# Substitutions in a minibinder against nuclear transport factor 2

A phenylalanine on a helix of Branchiostoma nuclear transport factor 2 marks the middle of this site, with charged residues nearby and a tryptophan on a neighboring strand. The binder is a helical protein of 66 residues. Every structure and binding effect described here comes from computation, and none has been observed experimentally.

Target sequence: MNPQFDQVGRQFVEFYYKVFDENRSGLAPLYRQPSMMTFEGVQLIGAEAIMQKLIALPFQKVQHVVTTVDCQPMLDGGVLVMVVGQLKTDDDPPHGFSQTFVLKNDGSNWFIFSDLFRLVVHSV

Starting binder: SEDEEEFDELEEEAKKMDNEELFQFVLNFLLRNASSSSSSSSLRRLFDRLERLYLRRVRRAQRRRR

Predicted starting complex, target first:
């Protein structure tokens, strides 16, 4: 298990959303062939499908405001990261979101093995 | 200062990296130093410079697509 899992997860989240909000195509190095994203219930596998989804998202401006980051170590040295925050796109009202990452290290570099994203919508 | 000379040399080497190499370099630098709990101003300044370098590249790529 990685003894620095909490700092690794928190620093990763900070960098991830800075790149996302600036130009999300810059996240491509994090997604690989075994990477899987579940985006609002839709499963996408592999770097190409995942990046195609992110690039196709229908907004020009985006800002993530992170309110909570929880991290747990994994037996293989990976890090489980849960993020809760607010998402503002273009001139739309902000929405709550949650996002879960599983980070893995291939011996040299960190990458995203799993990425689960949900908008948090208050339903009555 | 000696730290600034070292930072300039690292930044010049980083400028030679392609986008994937630079991303991994910046990310690994950030995550490698996470455990230090380092409040060292030298390490933070170096990270900020490397981060800006990568963010400038992704900003340029966005403009070219428009």
């Amino acid at each position: 298990m990685n003894p620095q899992f909490d700092q690794v997860g928190r620093q990763f989240v900070e960098f991830y959303y800075k790149v996302f909000d600036e130009n999300r195509s810059g996240l491509a190095p994090l997604y690989r062939q075994p990477s899987m994203m579940t985006f609002e219930g839709v499963q996408l596998i592999g770097a190409e499908a995942i990046m195609q989804k992110l690039i196709a998202l229908p907004f020009q401006k985006v800002q993530h405001v992170v309110t909570t980051v929880d991290c747990q170590p994994m037996l293989d040295g990976g890090v489980l990261v849960m993020v809760v925050g607010q998402l503002k796109t273009d001139d739309d009202p902000p929405h709550g979101f949650s996002q879960t990452f599983v980070l893995k290290n291939d011996g040299s570099n960190w990458f995203i093995f799993s990425d689960l994203f949900r908008l948090v919508v208050h339903s009555v | 200062s000696e730290d600034e000379e070292e930072f300039d040399e690292l930044e010049e080497e980083a400028k030679k990296m392609d986008n994937e190499e630079l991303f991994q370099f910046v990310l690994n630098f950030l995550l490698r130093n996470a455990s230090s709990s380092s409040s060292s101003s030298s390490l933070r300044r170096l990270f900020d410079r490397l981060e800006r370098l990568y963010l400038r590249r992704v900003r340029r790529a966005q403009r070219r697509r428009r």

That phenylalanine is target F15. Binder helix 2 lies across it, reaching from target P29 to V8 and W110, while binder helix 3 runs past target K18, V19, E22 and G26. All substitutions are in the binder. Each design is built on and compared with the template, the best sequence so far.

## Design 1

In a word or two, the prediction for L31->W + L55->Y + R59->Y is worse. No reliable pose emerges. In the template, binder L31 on helix 2 rests against target V8, Q11 and W110. On helix 3, L55 covers target V19 and E22, and R59 forms a salt bridge with E22. Bulky rings may crowd these spots, and tyrosine cannot replace the charge pair, but the effects are inseparable. The template stays.

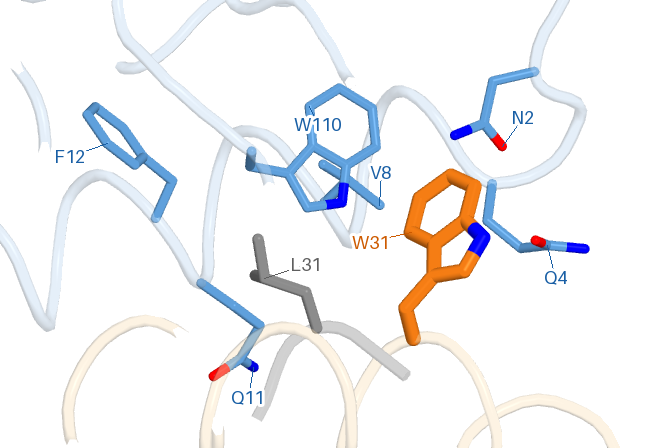
L31->W, laid onto the earlier pose near target V8, Q11, F12 and W110, with the old side chain gray, the new one orange and target residues blue. Throughout, dashed lines are the polar contacts of just the one model drawn; a bond that most other predictions lack is treated as absent in the text.

## Design 2

Following L30->R, the modelled complex is far more stable. The binder's leucine, on helix 2, lay against target Q11 and F15. Arginine still leans on Q11, hydrogen bonds to it and forms a salt bridge with target E14, despite the like charge of target K18 nearby. This edge of the site seems to suit a long side chain with a positive tip.

Elsewhere, binder D48 pairs with target K18, and binder Y54 and V58 settle against target G26. Binder E20 and Q24 lose contacts with target P29, and binder V26 eases away from target F15. This becomes the template.

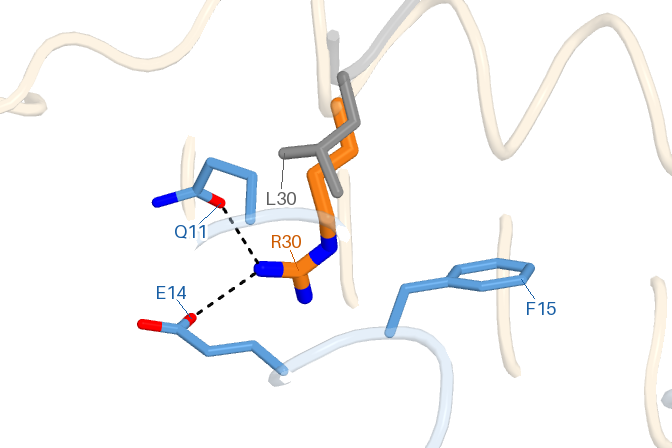
L30->R beside target Q11, E14 and F15.

## Design 3

Next is R32->N. Predicted call: about the same binding. Binder R32, on helix 2, only grazes target S108, whereas asparagine hydrogen bonds to target W110. The contacts with target P29 and F15 lost in design 2 return, but binder Q24 leaves target N109 and the salt bridge from binder D48 to target K18 goes. The gains and losses may cancel. The template keeps R32.

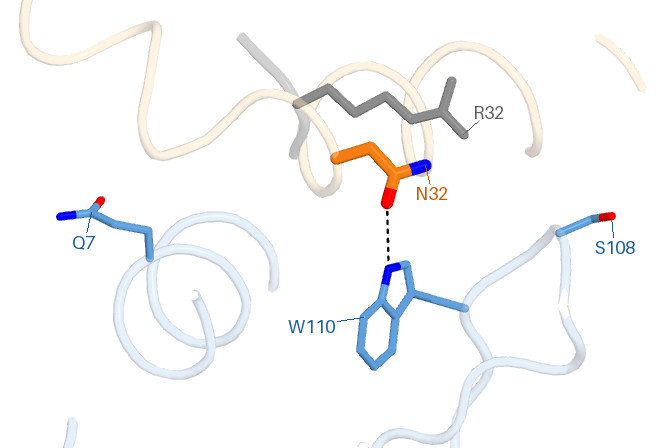
R32->N near target Q7, S108 and W110.

## Design 4

Y54->H likely makes a far poorer binder than the template, and it has no dependable pose. Binder Y54, on helix 3, sits against target G26 and hydrogen bonds to its backbone. Glycine leaves the main chain accessible to a side chain that can reach it. Histidine can form hydrogen bonds too, but is probably too short to make this one. Y54 stays.

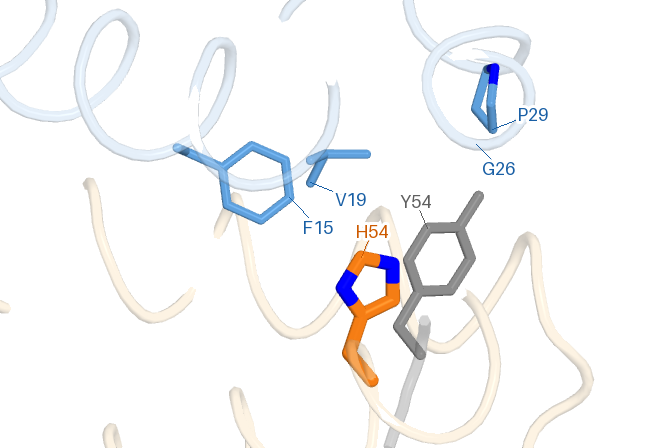
Y54->H with target F15, V19, G26 and P29.

## Design 5

Per the model, binding after D18->N + F23->G + R52->D moves neither up nor down appreciably. Binder positions 18, in a loop, and 52, on helix 3, have no lasting target contact before or after. Binder F23, on helix 2, covers target F15, P29 and L30, while glycine only brushes F15 and P29.

Its neighbors may compensate: binder Q24 meets target P29, V26 meets target F15, and L27 meets target L30. Binder Q24 and D48 lose their contacts with target N109 and K18, respectively. None of the substitutions is carried forward.

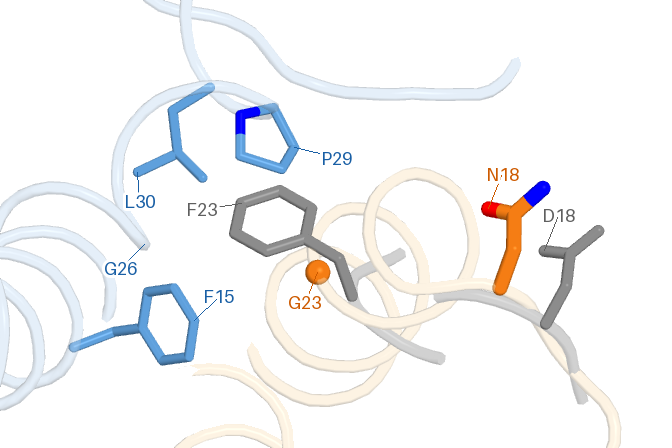
F23->G and D18->N, with target F15, G26, P29 and L30.

## Design 6

My short summary of the prediction for Y54->F is much worse. The binder finds no convincing placement. Phenylalanine keeps the ring and lacks only the hydroxyl, which points to the hydrogen bond with the backbone of target G26 as the important feature. Together with the histidine result, this suggests that the position needs both tyrosine's reach and its polar tip. The template is unchanged.

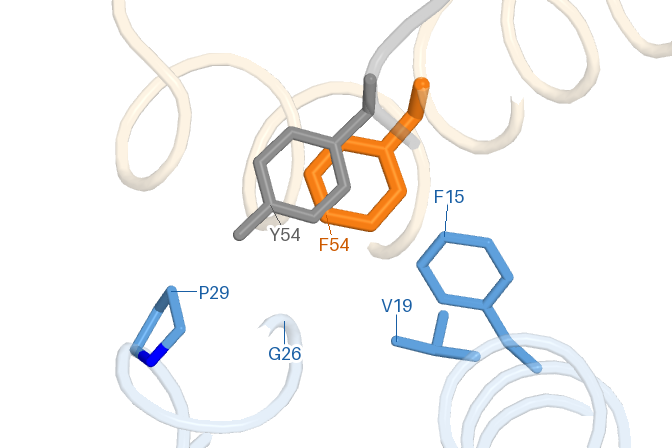
Y54->F with target F15, V19, G26 and P29.

## Design 7

Following Q24->I + V26->A + E51->T, the complex is predicted to be more stable. On binder helix 2, isoleucine 24 touches target N109 more lightly than glutamine did, and position 26 only skims target F15 with either side chain. On helix 3, threonine 51 keeps the packing against target F15 and K18 but gives up glutamate's salt bridge with K18.

These local changes do not explain the gain. It may come from the surroundings, where binder N28 now rests on target N109 and hydrogen bonds to the backbone of target W110, and binder R30 reaches target F15. No substitution can be credited alone, and all three enter the template.

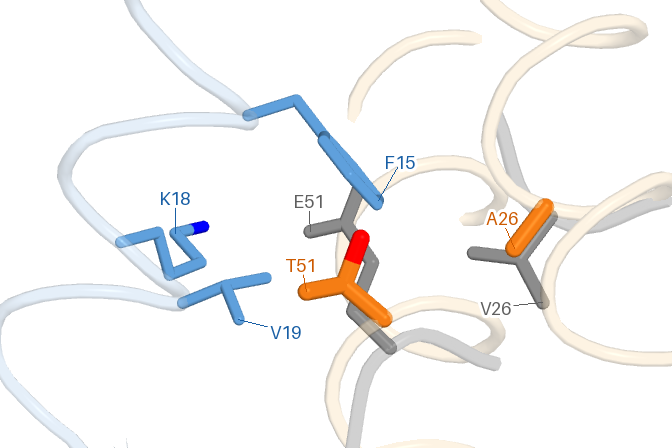
E51->T and V26->A, with target F15, K18 and V19.

## Design 8

Now N28->L + S37->E + L55->A. Predicted call: sharply reduced binding, without a reliable pose. On helix 2, binder N28 hydrogen bonds to target N109 and the W110 backbone, and binder S37 to target Q11. Leucine's side chain cannot form such bonds, and glutamate is longer than serine and charged. Alanine at 55 would cover less of target V19 and E22. Any of these could be responsible, and the template stands.

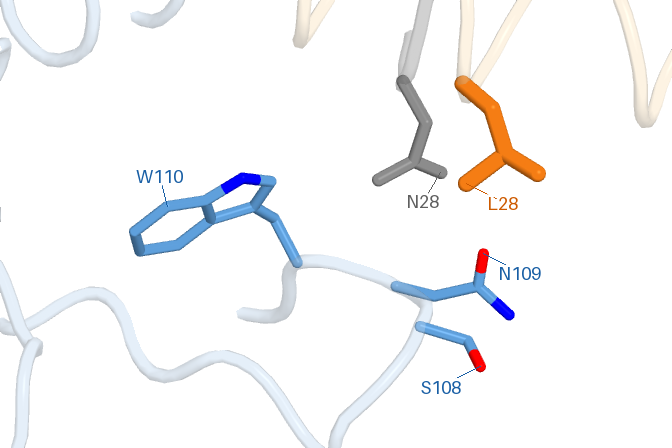
N28->L, laid onto the earlier pose beside target S108, N109 and W110.

## Design 9

With N28->G + R30->A + L31->V, the binder is likely far poorer than the template. The model cannot place it with confidence. All three helix 2 side chains shrink. Position 28 loses the amide facing target N109 and W110, and position 30 loses the group that binds target Q11 and E14. Valine probably fills less of the space that binder L31 occupies among target V8, Q11, F12 and W110. The set is dropped.

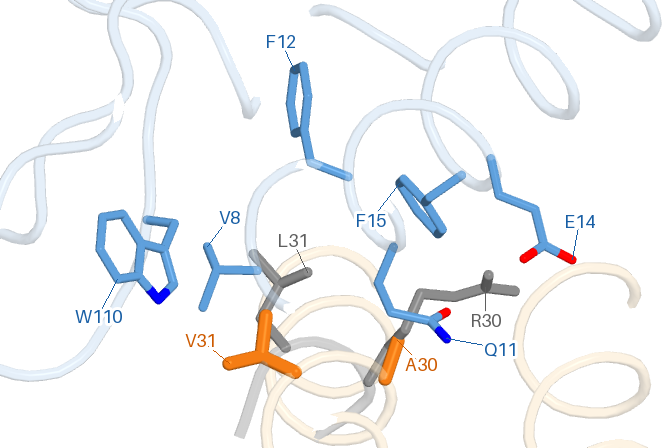
L31->V and R30->A, with target V8, Q11, F12, E14, F15 and W110.

## Design 10

Per the model, binding after F23->W + A26->F + L31->Q moves steeply downward, and no clear pose remains. Binder F23 already lies against target F15, P29 and L30, and binder A26 is just touching F15, so larger rings may hold helix 2 off the surface. Glutamine at 31 brings a polar amide into the largely hydrophobic patch around target V8, F12 and W110. The individual costs are unknown, and nothing is kept.

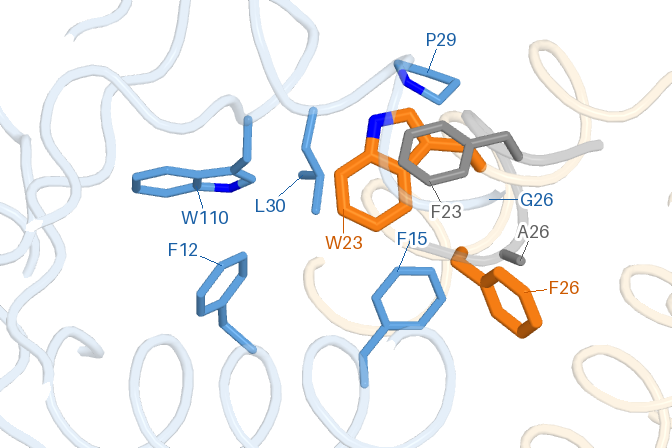
F23->W and A26->F, laid onto the earlier pose near target F12, F15, P29, L30 and W110.

## Design 11

In brief, L27->I + R30->S + D48->Q is predicted to be far worse. Its placement is uncertain. Binder L27 rests on target F15, and isoleucine branches closer to the backbone, which may alter that fit. Serine is too short to reproduce the links from binder R30 to target Q11 and E14. On helix 3, neutral glutamine cannot keep the salt bridge from binder D48 to target K18. The lost charge pairs are plausible causes, though neither is isolated. The template holds.

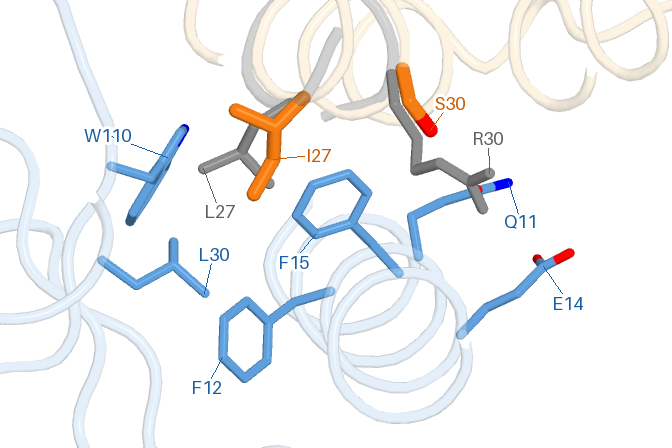
R30->S and L27->I, with target Q11, E14, F15, L30 and W110.

## Design 12

Following L55->E, the computed complex is much less stable and lacks a trustworthy pose. Binder L55 lies over target V19 and E22. Glutamate would put a negative charge against a hydrophobic valine and beside another acid, a likely reason for the loss. The tyrosine and alanine variants also fared poorly, although alongside other substitutions. A medium-sized nonpolar residue seems to suit this spot, and L55 stays.

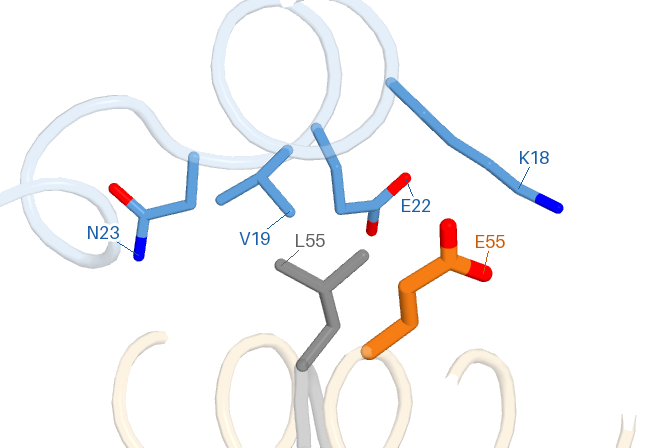
L55->E near target K18, V19, E22 and N23.

## Design 13

Here the set is A26->I + S37->K + R59->Q. Predicted call: greatly reduced binding. Binder I26 sits more firmly on target F15 than alanine did. However, K37 makes no persistent contact where serine hydrogen bonded to target Q11, and Q59 merely grazes target N23 where arginine paired with target E22. Binder F47 also leaves target Q11. The extra packing apparently does not offset these losses, so the template is retained.

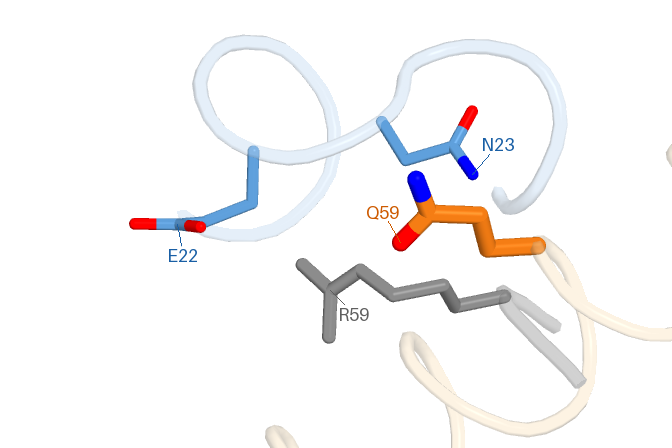
R59->Q beside target E22 and N23.

## Design 14

F23->G on its own likely gives a far better binder than the template. The binder's ring had covered target F15, P29 and L30, and glycine only brushes F15 and L30. Binder E20 and I24 now rest on target P29, and I24 also on target N109. The hydrogen bonds from binder N28 to target N109 and from binder S37 to target Q11 disappear.

Removing the ring may let this end of helix 2 seat better. The same substitution brought no net gain in design 5, which had two other substitutions and lacked I24, A26 and T51, so the benefit seems to depend on context. This becomes the template.

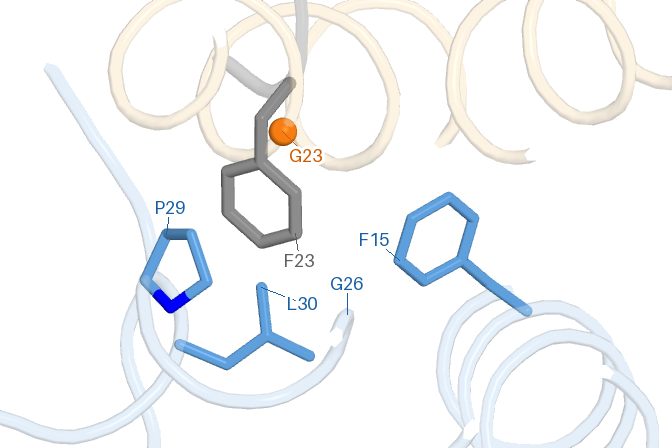
F23->G with target F15, G26, P29 and L30.

## Design 15

Per the model, binding after N28->S + D48->Y + Y54->H falls a long way, leaving no credible pose. Serine may not reach the backbone of target W110 as binder N28 does. Binder D48 now sits near the like charge of target E14, but any relief from replacing it is hidden. Histidine at 54 was very costly alone in design 4, and losing the bond to target G26 could be enough here. The template remains.

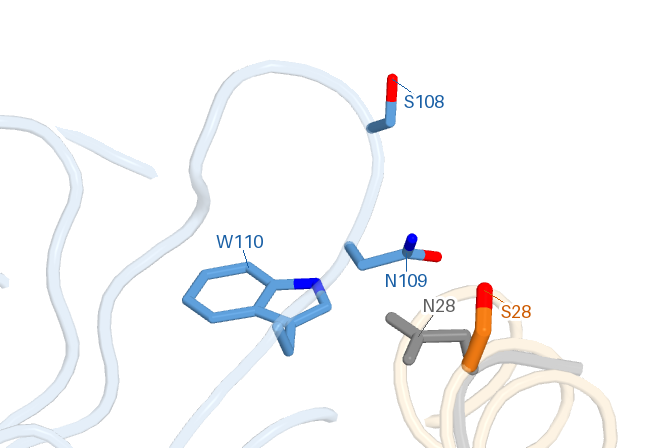
N28->S, laid onto the earlier pose beside target S108, N109 and W110.

## Design 16

In a word, the prediction for E20->I is neutral. Both side chains at this helix 2 position lie against target P29, so the contact seems to need only some carbon surface, whatever the charge. Farther away, the salt bridge between binder R44 and target E14 is lost. The template keeps E20.

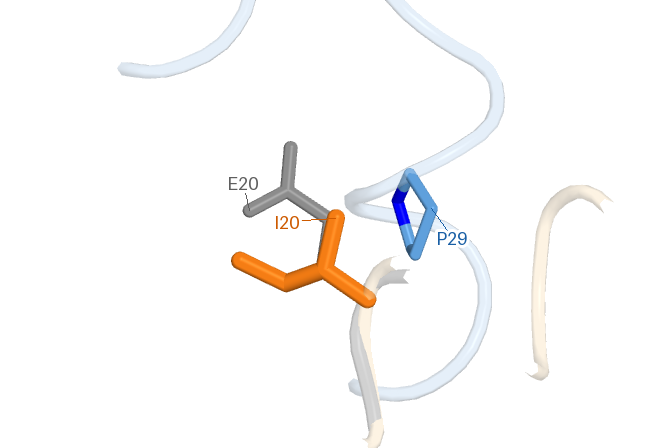
E20->I against target P29.

## Design 17

Following S35->Q + D48->Y + Y54->S, the predicted complex is far less stable, and its geometry is unresolved. Binder S35, on helix 2, touches and hydrogen bonds to target Q4, and the longer glutamine may not fit the same way. Tyrosine at 48 again swaps the acid near target E14 for a bulky ring. Serine at 54 is probably much too short to reach target G26, consistent with the other replacements there, though it is not tested alone. The template is unchanged.

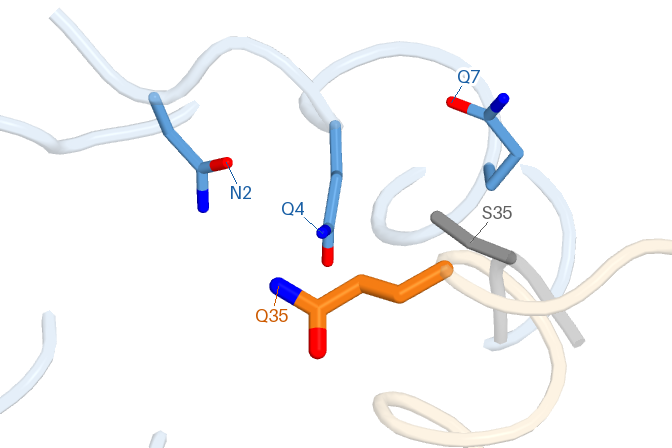
S35->Q, laid onto the earlier pose near target N2, Q4 and Q7.

## What the predictions favor

The best overall is design 14, carrying F23->G + Q24->I + V26->A + L30->R + E51->T. It is predicted to bind far better than the starting binder, with a confidently modelled interface.

Final binder: SEDEEEFDELEEEAKKMDNEELGIFALNFRLRNASSSSSSSSLRRLFDRLTRLYLRRVRRAQRRRR

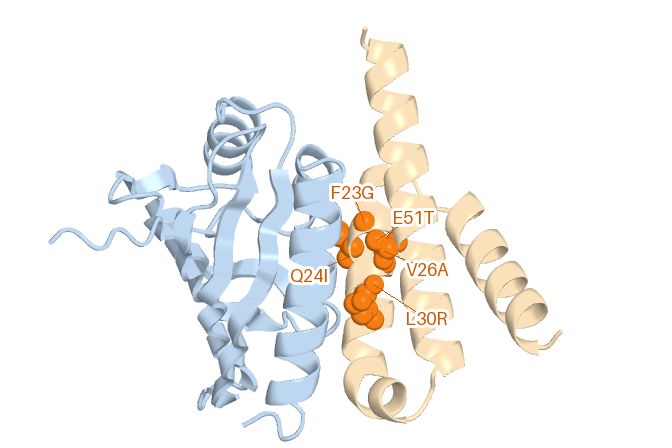
The final complex, with the target pale blue, the binder pale orange and side chains that differ from the start as orange spheres.

The predictions favor modest side chains around target F15, supplied by binder A26, L27 and T51. In that setting they favor glycine at binder position 23, with E20 and I24 resting on target P29. Binder L31 fills the patch at target V8, F12 and W110, and binder N28 bonds to the W110 backbone. Every variant at 28 or 31 scores poorly, but always with other substitutions present, so those preferences are tentative.

Single substitutions give the firmest guidance. The models favor arginine at binder position 30 for target Q11 and E14, tyrosine at 54 for the backbone of target G26, and leucine at 55 over target V19 and E22. Binder positions 20 and 32 tolerate the replacements tried. The changes to avoid, by these predictions, are removing the hydroxyl or shortening the side chain at 54, placing an acid at 55 beside target E22, and probably adding bulky rings where helix 2 passes target F15.